Researcher: How does a small helical binder cover an oily patch with charged residues around its edge? That is the problem this site on a DUF7344 domain-containing protein from Halobacteriales poses.

The target: MSDVSLDSTDGRSGTDSPDAAPPVTPDTAFAALADQRRRIVATALREHTGDTMAIEALVDYVVSQGAPSGSTRRHAHTSIADVELPKLDDWSLVEYDSARKTVRYVASPLVEGLLAQITEHDDR

The starting 68-residue minibinder: PLEEIVKELKKDEDNQKFLIFMIREAYKSAGKEQREMIKSFLRRLIKVLKNYGGKFDKFIKEAEKIIN

Predicted complex (target, then binder):
Amino acid sequence: MSDVSLDSTDGRSGTDSPDAAPPVTPDTAFAALADQRRRIVATALREHTGDTMAIEALVDYVVSQGAPSGSTRRHAHTSIADVELPKLDDWSLVEYDSARKTVRYVASPLVEGLLAQITEHDDR
Amino acid sequence: PLEEIVKELKKDEDNQKFLIFMIREAYKSAGKEQREMIKSFLRRLIKVLKNYGGKFDKFIKEAEKIIN
Repeated sequence: MSDVSLDSTDGRSGTDSPDAAPPVTPDTAFAALADQRRRIVATALREHTGDTMAIEALVDYVVSQGAPSGSTRRHAHTSIADVELPKLDDWSLVEYDSARKTVRYVASPLVEGLLAQITEHDDR
Repeated sequence: PLEEIVKELKKDEDNQKFLIFMIREAYKSAGKEQREMIKSFLRRLIKVLKNYGGKFDKFIKEAEKIIN
């Protein structure tokens, strides 16, 4: 019975990198959130209550928040799937499964604090 | 990651204002160790931004206030 915690204790991934959860530095966190589109994406993923979020749902959220001038849902989909999620995945802020078309938010203390401040600022 | 930040700061002065806001709030909430990491990041960013002939002087001035 391996429910000592929610995830297996892990030692089973012998080929995984020893840095499976690298620390998010200020450089990476601020780079990720410097762009408004990435802030909207990160906020949606943080507020999502499931394990993973379908890309289609993420795109719907981003469009509902006001797409950039001249953008369509198709353009937003392409930008998110081909540009923004790959960048966030490279920076270890999300786990993007392009084959399953899902994404999972990877919480870290710095990013959590920043997104909370962004949300509080917008509510003013 | 500094190159991505510079790219975003070049696009719009609103991006500069928002980045300063985020850094300031992160600094206020940070513990001692994270504050030093944020100051180190700001020093490196300022060094890069000074290569742009004064374009980012207002941002740099605000960032230096955080470091002091």

Modeller: It has to shield the nonpolar surface while leaving the charges water or a partner. All structures and outcomes here are computed, with outcomes drawn from interface scores rather than experiments. Each variant is compared with the parent, the best design so far.

Researcher: Take the binder replacements E25F and F41V. E25 lies against the target's Q117, and F41 covers its P26, D27 and F30.

Modeller: The variant is about level with the parent by the score and is not kept. F25 still meets Q117, while V41 reaches only D27. The binder's I38 gains contact with the target's F30, perhaps compensating for the missing ring.

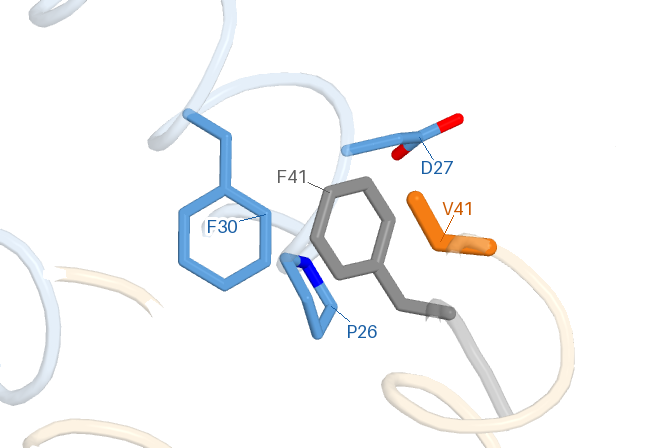
F41V beside the target's P26, D27 and F30, with the old side chain gray, the new one orange and target residues blue. In every panel, a dashed line is a polar contact in that particular model; the text goes by what most predictions agree on, which may be fewer bonds.

Researcher: What about F41M with R44K? Both are on the third helix, where R44 forms a salt bridge with the target's D27.

Modeller: The score shows little difference, so the parent stays. M41 touches the target's D27 and F30, and K44 has no steady partner. That salt bridge seems dispensable here, though lysine preserves the positive charge.

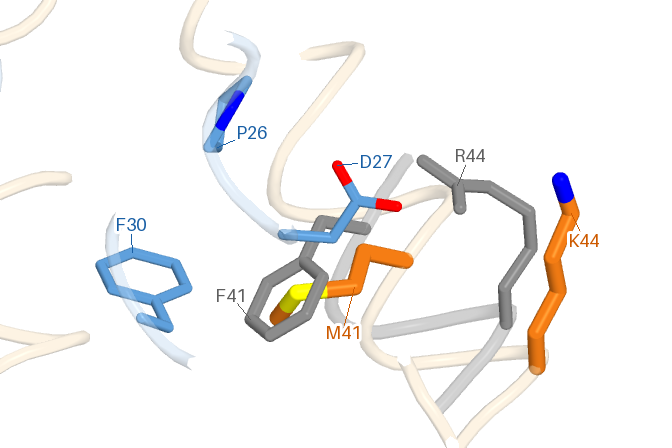
F41M and R44K with the target's P26, D27 and F30.

Researcher: And E8H with F18Y? E8 rests on the target's A34 and D35, acid beside acid, and F18 on its R39 and I118.

Modeller: This variant is inferior by the score. H8 hydrogen-bonds to the target's D35, and Y18 adds contact with its H121 and a hydrogen bond to its D122. The contacts don't explain the decline, although new hydrogen bonds may not repay the cost of displacing water.

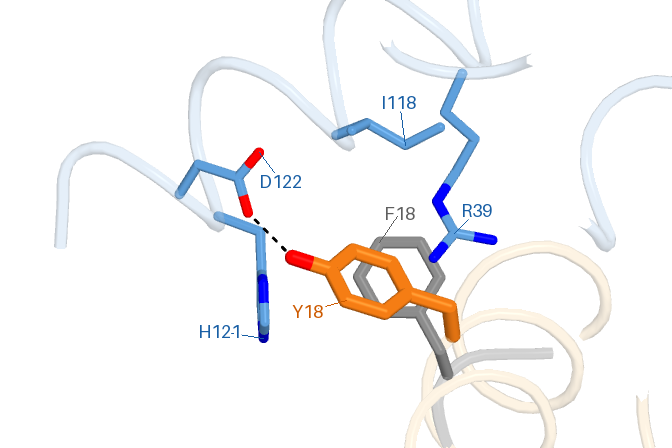
F18Y among the target's R39, I118, H121 and D122.

Researcher: Consider L19W and Q34L. L19 sits on the target's F30, and Q34 grazes its L110.

Modeller: By the score, the pair is inferior. W19 spans the target's F30 and A34, and L34 settles on its L110, but the binder's M22 loses the target's L33. The bulky indole may crowd its neighbours.

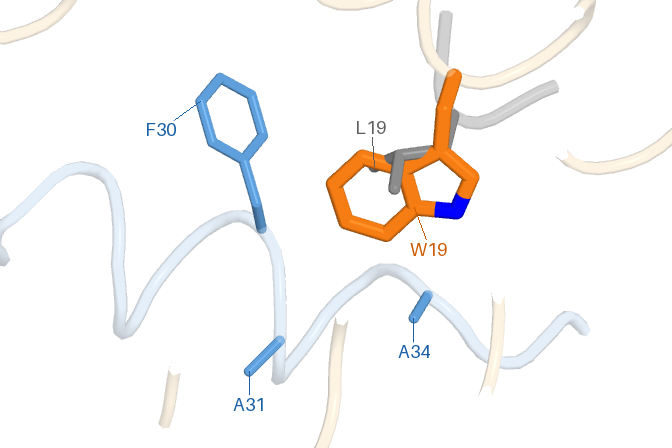
L19W near the target's F30, A31 and A34.

Researcher: What of E4I, K11A and F21M? E4 touches the target's A31 and W91 and pairs with its R38 and K87. K11 pairs with its D35, and F21 meets its H121.

Modeller: Together they are inferior by the score. I4 retains only W91, A11 has no steady contact, and M21 still meets H121. Losing the first helix's salt bridges is a plausible cause.

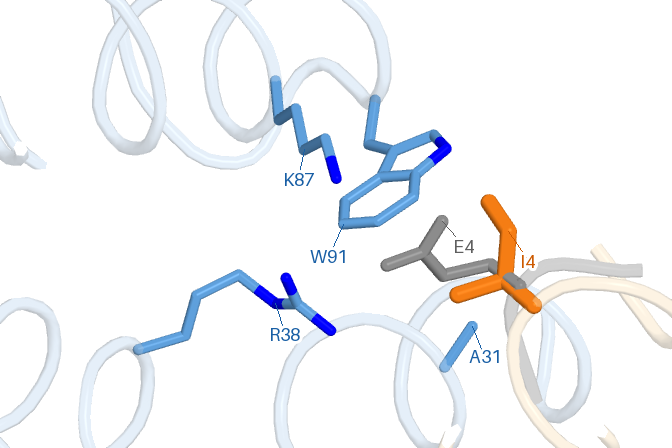
E4I facing the target's A31, R38, K87 and W91.

Researcher: Suppose we have E4Q, F18E and R44M, replacing the partners of the target's R38 and K87, its R39 and I118, and its D27.

Modeller: The score rates that far inferior. Q4 only brushes R38 and K87, M44 has no steady partner, and E18 gives up the ring's packing while putting an acid near the target's D122. Lost attraction and added repulsion probably compound.

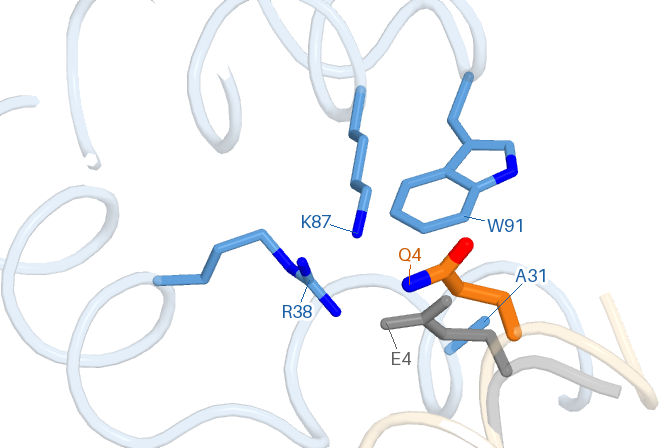
E4Q with the target's A31, R38, K87 and W91.

Researcher: How do P1S, M37W and R44K fare? P1 and R44 both contact the target's D27, and M37 lies on its P26.

Modeller: They are far inferior by the score. The complex cannot be placed reliably, so there are no new contacts to interpret. Since R44K was tolerated alongside F41M, suspicion falls on the tryptophan's bulk or the loss of proline.

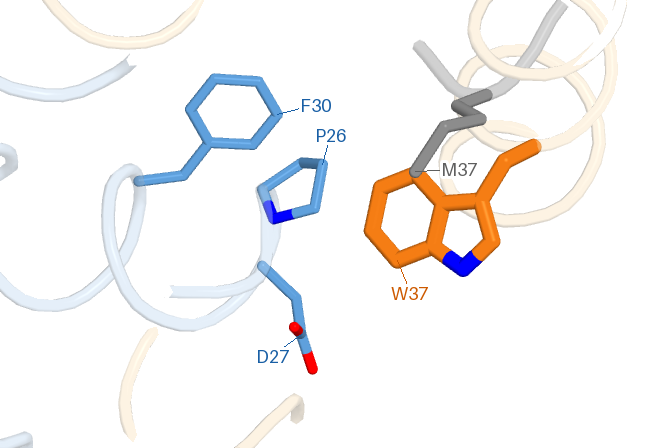
M37W with the target's P26, D27 and F30.

Researcher: Then P1T with F21M, where the old residues touch the target's D27 and H121, respectively?

Modeller: The result is inferior by the score. T1 only skims the target's D27, A31 and W91, while M21 stays on H121. Proline's rigid ring or phenylalanine's flat face may fit more snugly, but the effects aren't separated.

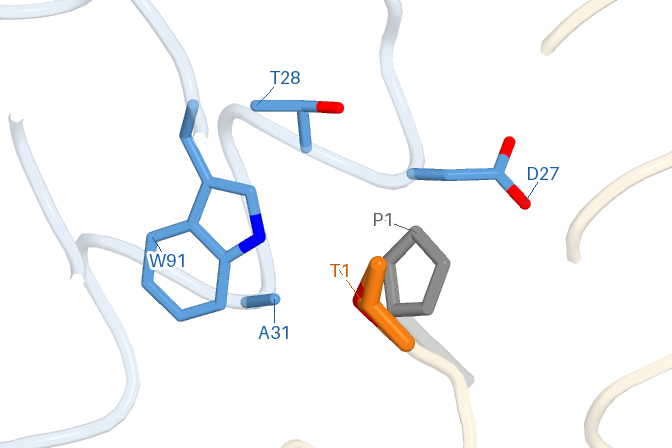
P1T near the target's D27, T28, A31 and W91.

Researcher: What happens with K11N and F18S? K11 pairs with the target's D35, though close to its positive R37, and F18 covers its R39 and I118.

Modeller: That variant is inferior to the parent by the score. N11 has no steady contact, and S18 hydrogen-bonds to R39 but leaves I118. A small polar group is probably poor compensation for a ring and a salt bridge.

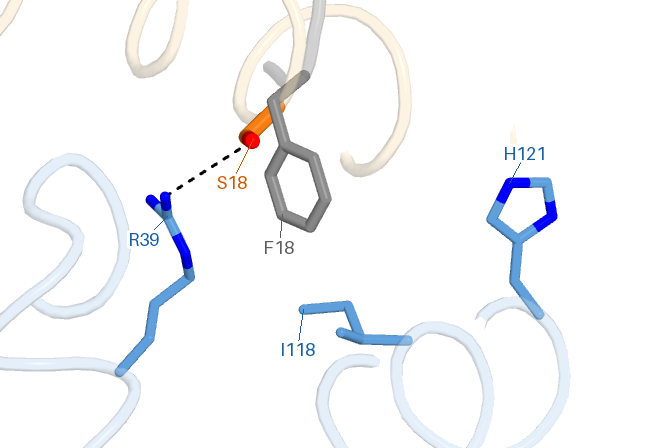
F18S beside the target's R39, I118 and H121.

Researcher: Take I5T, E25G and A26Q. I5 packs against the target's F30 and A31, E25 against its Q117, and A26 against its F30.

Modeller: This combination is superior by the score and becomes the parent. T5 and G25 make only light contact, but Q26 reaches the target's L110, G113 and L114, hydrogen-bonding to the G113 backbone and to Q117. The binder's F21 backbone also bonds to Q117. The smaller residues may let the helices settle so that glutamine can both pack and satisfy its amide.

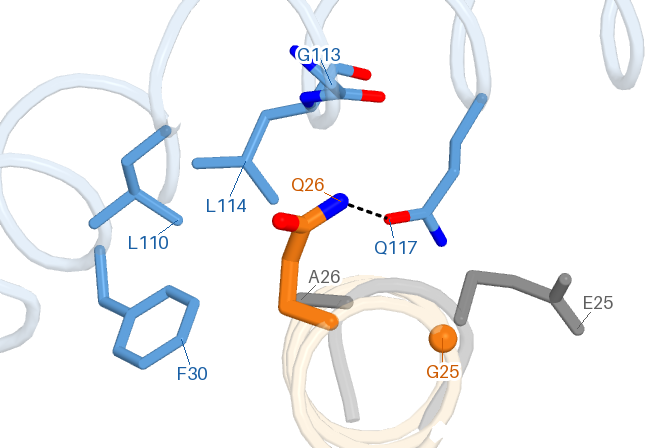
A26Q and E25G with the target's F30, L110, G113, L114 and Q117.

Researcher: On that parent, what do I38V and R44Y do? I38 now touches the target's P26 and F30, and R44 still pairs with its D27.

Modeller: They leave it far inferior by the score. V38 keeps the same neighbours, while Y44 has no steady contact. Lost charge and thinner packing could both contribute, though the contacts hardly explain so large a drop.

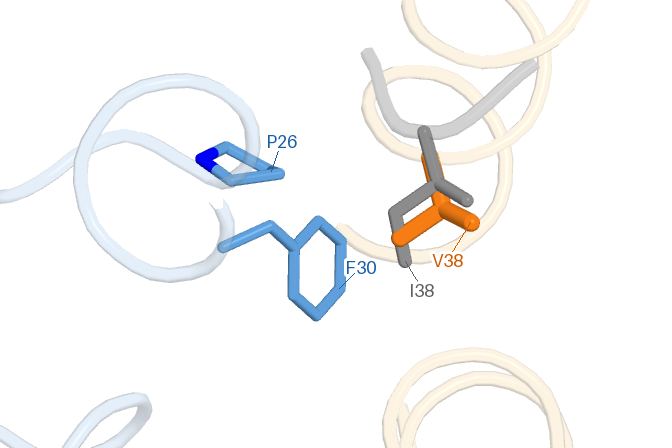
I38V against the target's P26 and F30.

Researcher: And K7R with R44W? K7 sits near the target's likewise positive K87, and R44 is opposite its D27.

Modeller: By the score, this is inferior. R7 remains near K87, and W44 finds no steady partner. The likely repulsion persists while an attraction disappears.

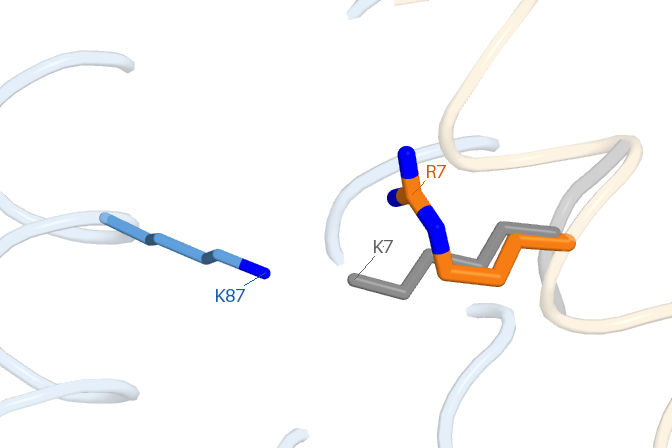
K7R near the target's K87.

Researcher: How about P1V and E4R? P1 rests on the target's D27 and T28, and E4 touches its A31 and W91 while pairing with its R38 and K87.

Modeller: The score marks the pair as inferior. V1 just grazes D27. R4 keeps W91 and hydrogen-bonds to T28, but the salt bridges vanish. Reversing the charge beside basic target residues probably shifts the binder, whose M22 and I38 also lose packing contacts.

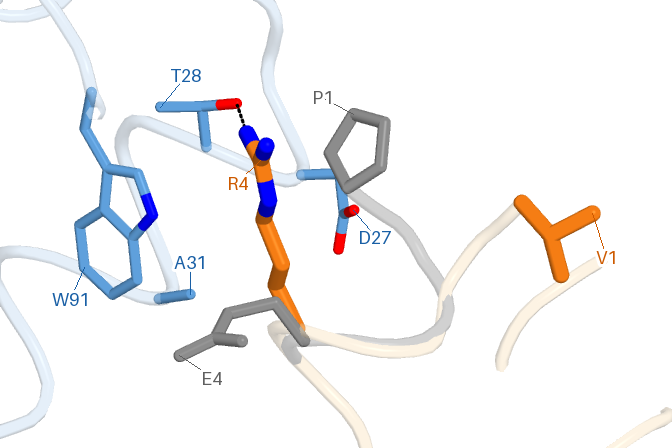
E4R and P1V with the target's D27, T28, A31 and W91, the old binder laid onto the new pose.

Researcher: Consider D14E and Q34M. D14 has no steady target contact, and Q34 lightly touches the target's P26 and L110.

Modeller: The variant is superior by the score, and both replacements carry forward. M34 packs against P26, where a flexible nonpolar chain plausibly suits the proline ring. E14 still has no steady contact, but glutamate generally favors helices more than aspartate does, so it may contribute too.

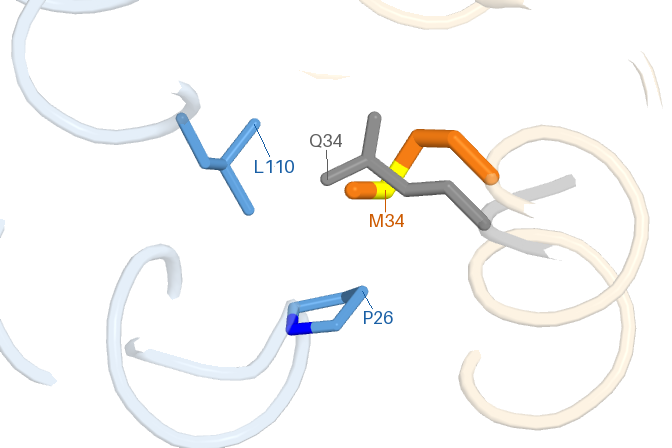
Q34M beside the target's P26 and L110.

Researcher: What about N15Y with R44Y? N15 brushes the target's A34, and R44 pairs with its D27.

Modeller: That is inferior by the score. Y15 packs on A34, but Y44 has no steady contact. The binder's E8 and K11 also lose salt bridges to the target's R38 and D35, so the added packing may come at the expense of charge pairing.

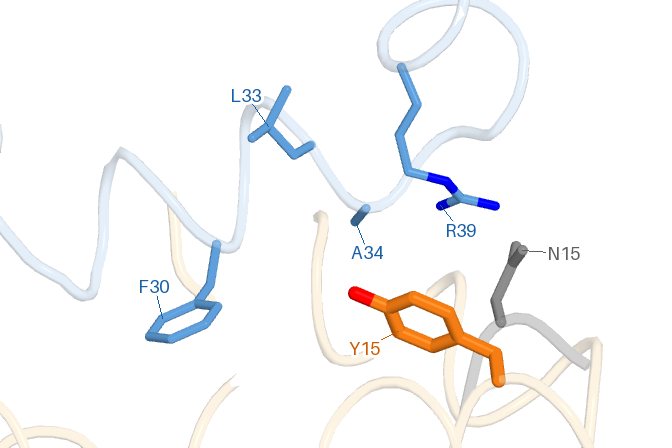
N15Y among the target's F30, L33, A34 and R39.

Researcher: And F21H with R44N? F21 lies on the target's Q117 and H121, with its backbone bonded to Q117, while R44 meets the target's D27.

Modeller: The score finds this variant inferior. H21 keeps both neighbours and hydrogen-bonds to the Q117 backbone, but N44 has no steady partner. The binder's Q26 loses its hydrogen bonds to the target's G113 and Q117, which may outweigh new ones from the binder's N15.

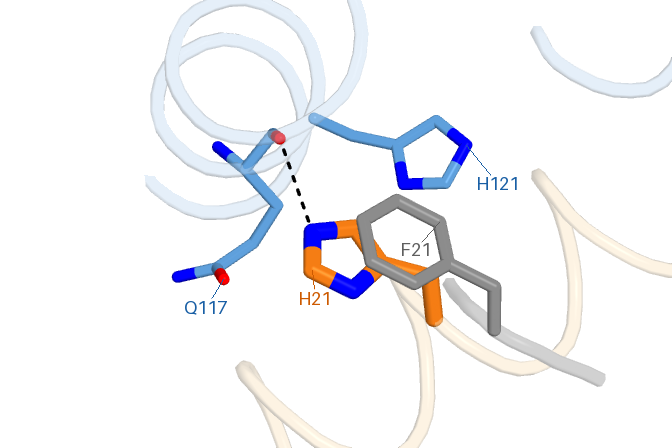
F21H with the target's Q117 and H121.

Researcher: Suppose T5I and G25E restore the starting residues. T5 only skims the target's D27, F30 and A31, and G25 its Q117.

Modeller: The reversal is far inferior by the score. I5 packs on F30 and A31, and E25 packs on Q117 and bonds to it through its own backbone. However, the binder's F21 loses Q117, and its M34 loses the target's P26. Q26 is still present, so its presumed benefit seems to depend on a smaller residue at 5, 25 or both.

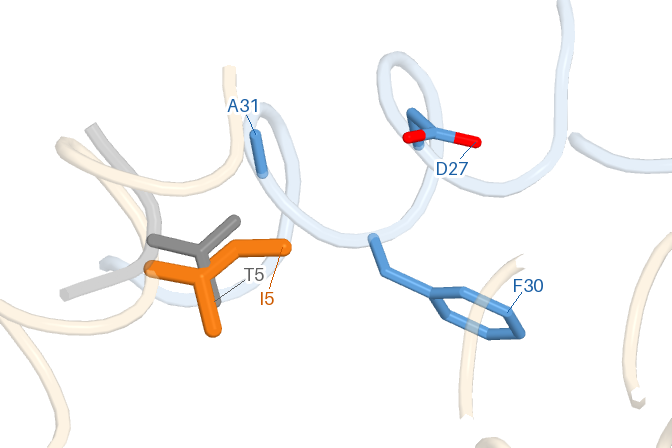
T5I beside the target's D27, F30 and A31.

Researcher: What do E8Q and N15D do? E8 touches the target's A34 and D35 and now pairs with its R38, while N15 grazes its A34.

Modeller: The variant is roughly equal by the score, so the parent stands. Q8 hydrogen-bonds to D35 and gives up the R38 salt bridge, while D15 forms one with the target's R39. The gains and losses may cancel.

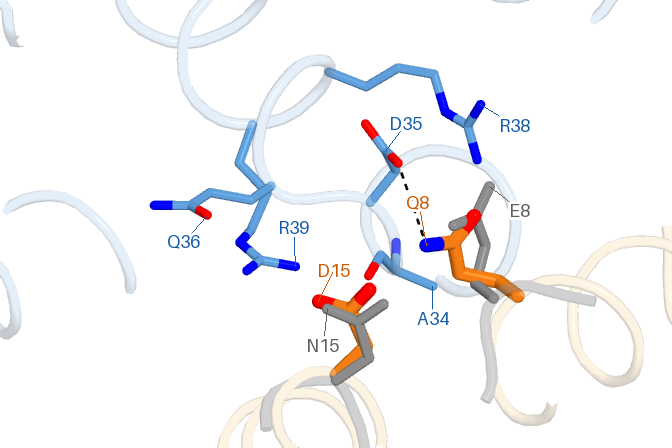
E8Q and N15D with the target's A34, D35, Q36, R38 and R39.

Researcher: And N15T with S40D? N15 has that light contact with the target's A34, and S40 has no steady partner.

Modeller: This pair is superior by the score and is kept. T15 still only grazes A34, and D40 has no steady contact, while the binder's Q26 gains the target's F30. A subtle repositioning is possible, but the replaced residues' own contacts don't explain the gain.

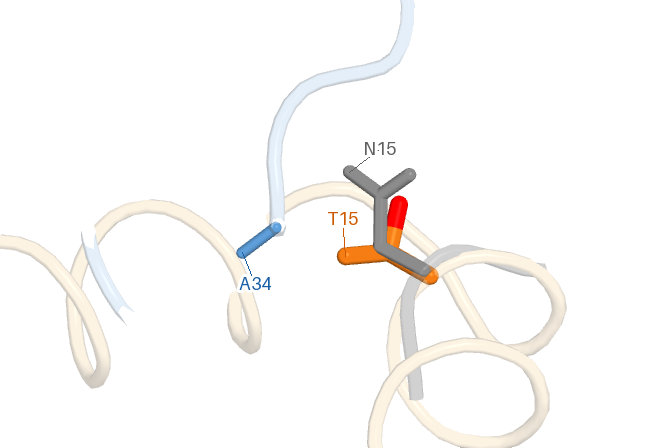
N15T near the target's A34.

Researcher: Where does that leave the design?

Modeller: That variant is the overall best, far superior to the start by the score, with a confidently predicted interface. It carries I5T, D14E, N15T, E25G, A26Q, Q34M and S40D.

Its sequence is: PLEETVKELKKDEETQKFLIFMIRGQYKSAGKEMREMIKDFLRRLIKVLKNYGGKFDKFIKEAEKIIN

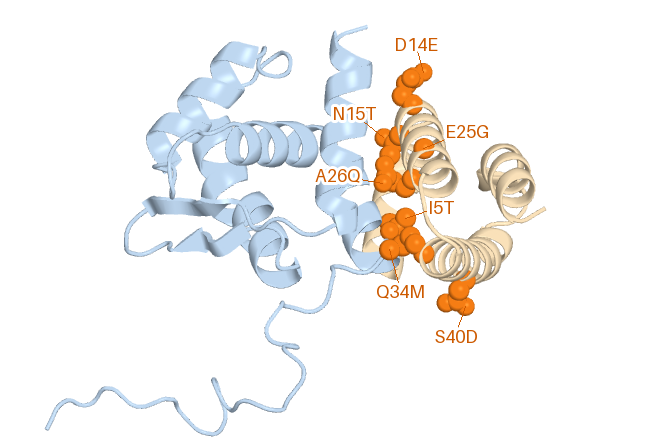
The whole final complex, with the target pale blue, the binder pale orange and side chains that differ from the start as orange spheres.

Researcher: So what does this target want from a binder?

Modeller: The predictions favor a nonpolar centre, with the binder's L19, M22, I23 and F41 around the target's F30, and its M34, M37 and I38 on the target's P26. The binder's F18 and F21 supply flat rings for the target's I118 and H121. Glutamine at binder position 26 can pack while hydrogen-bonding to the target's G113 and Q117, apparently helped by small residues at 5, 25 or both.

Around the edge, they favor the binder's P1 against the target's D27, an acid at position 4 for the target's R38 and K87, and positive side chains at 11 and 44 for its D35 and D27. Since replacements always came in groups, these preferences are inferences. The predictions argue against removing those charges, putting polar groups at binder position 18, or adding bulky rings at 15, 19 or 37. An extra contact seems worthwhile only when the neighbouring ones survive.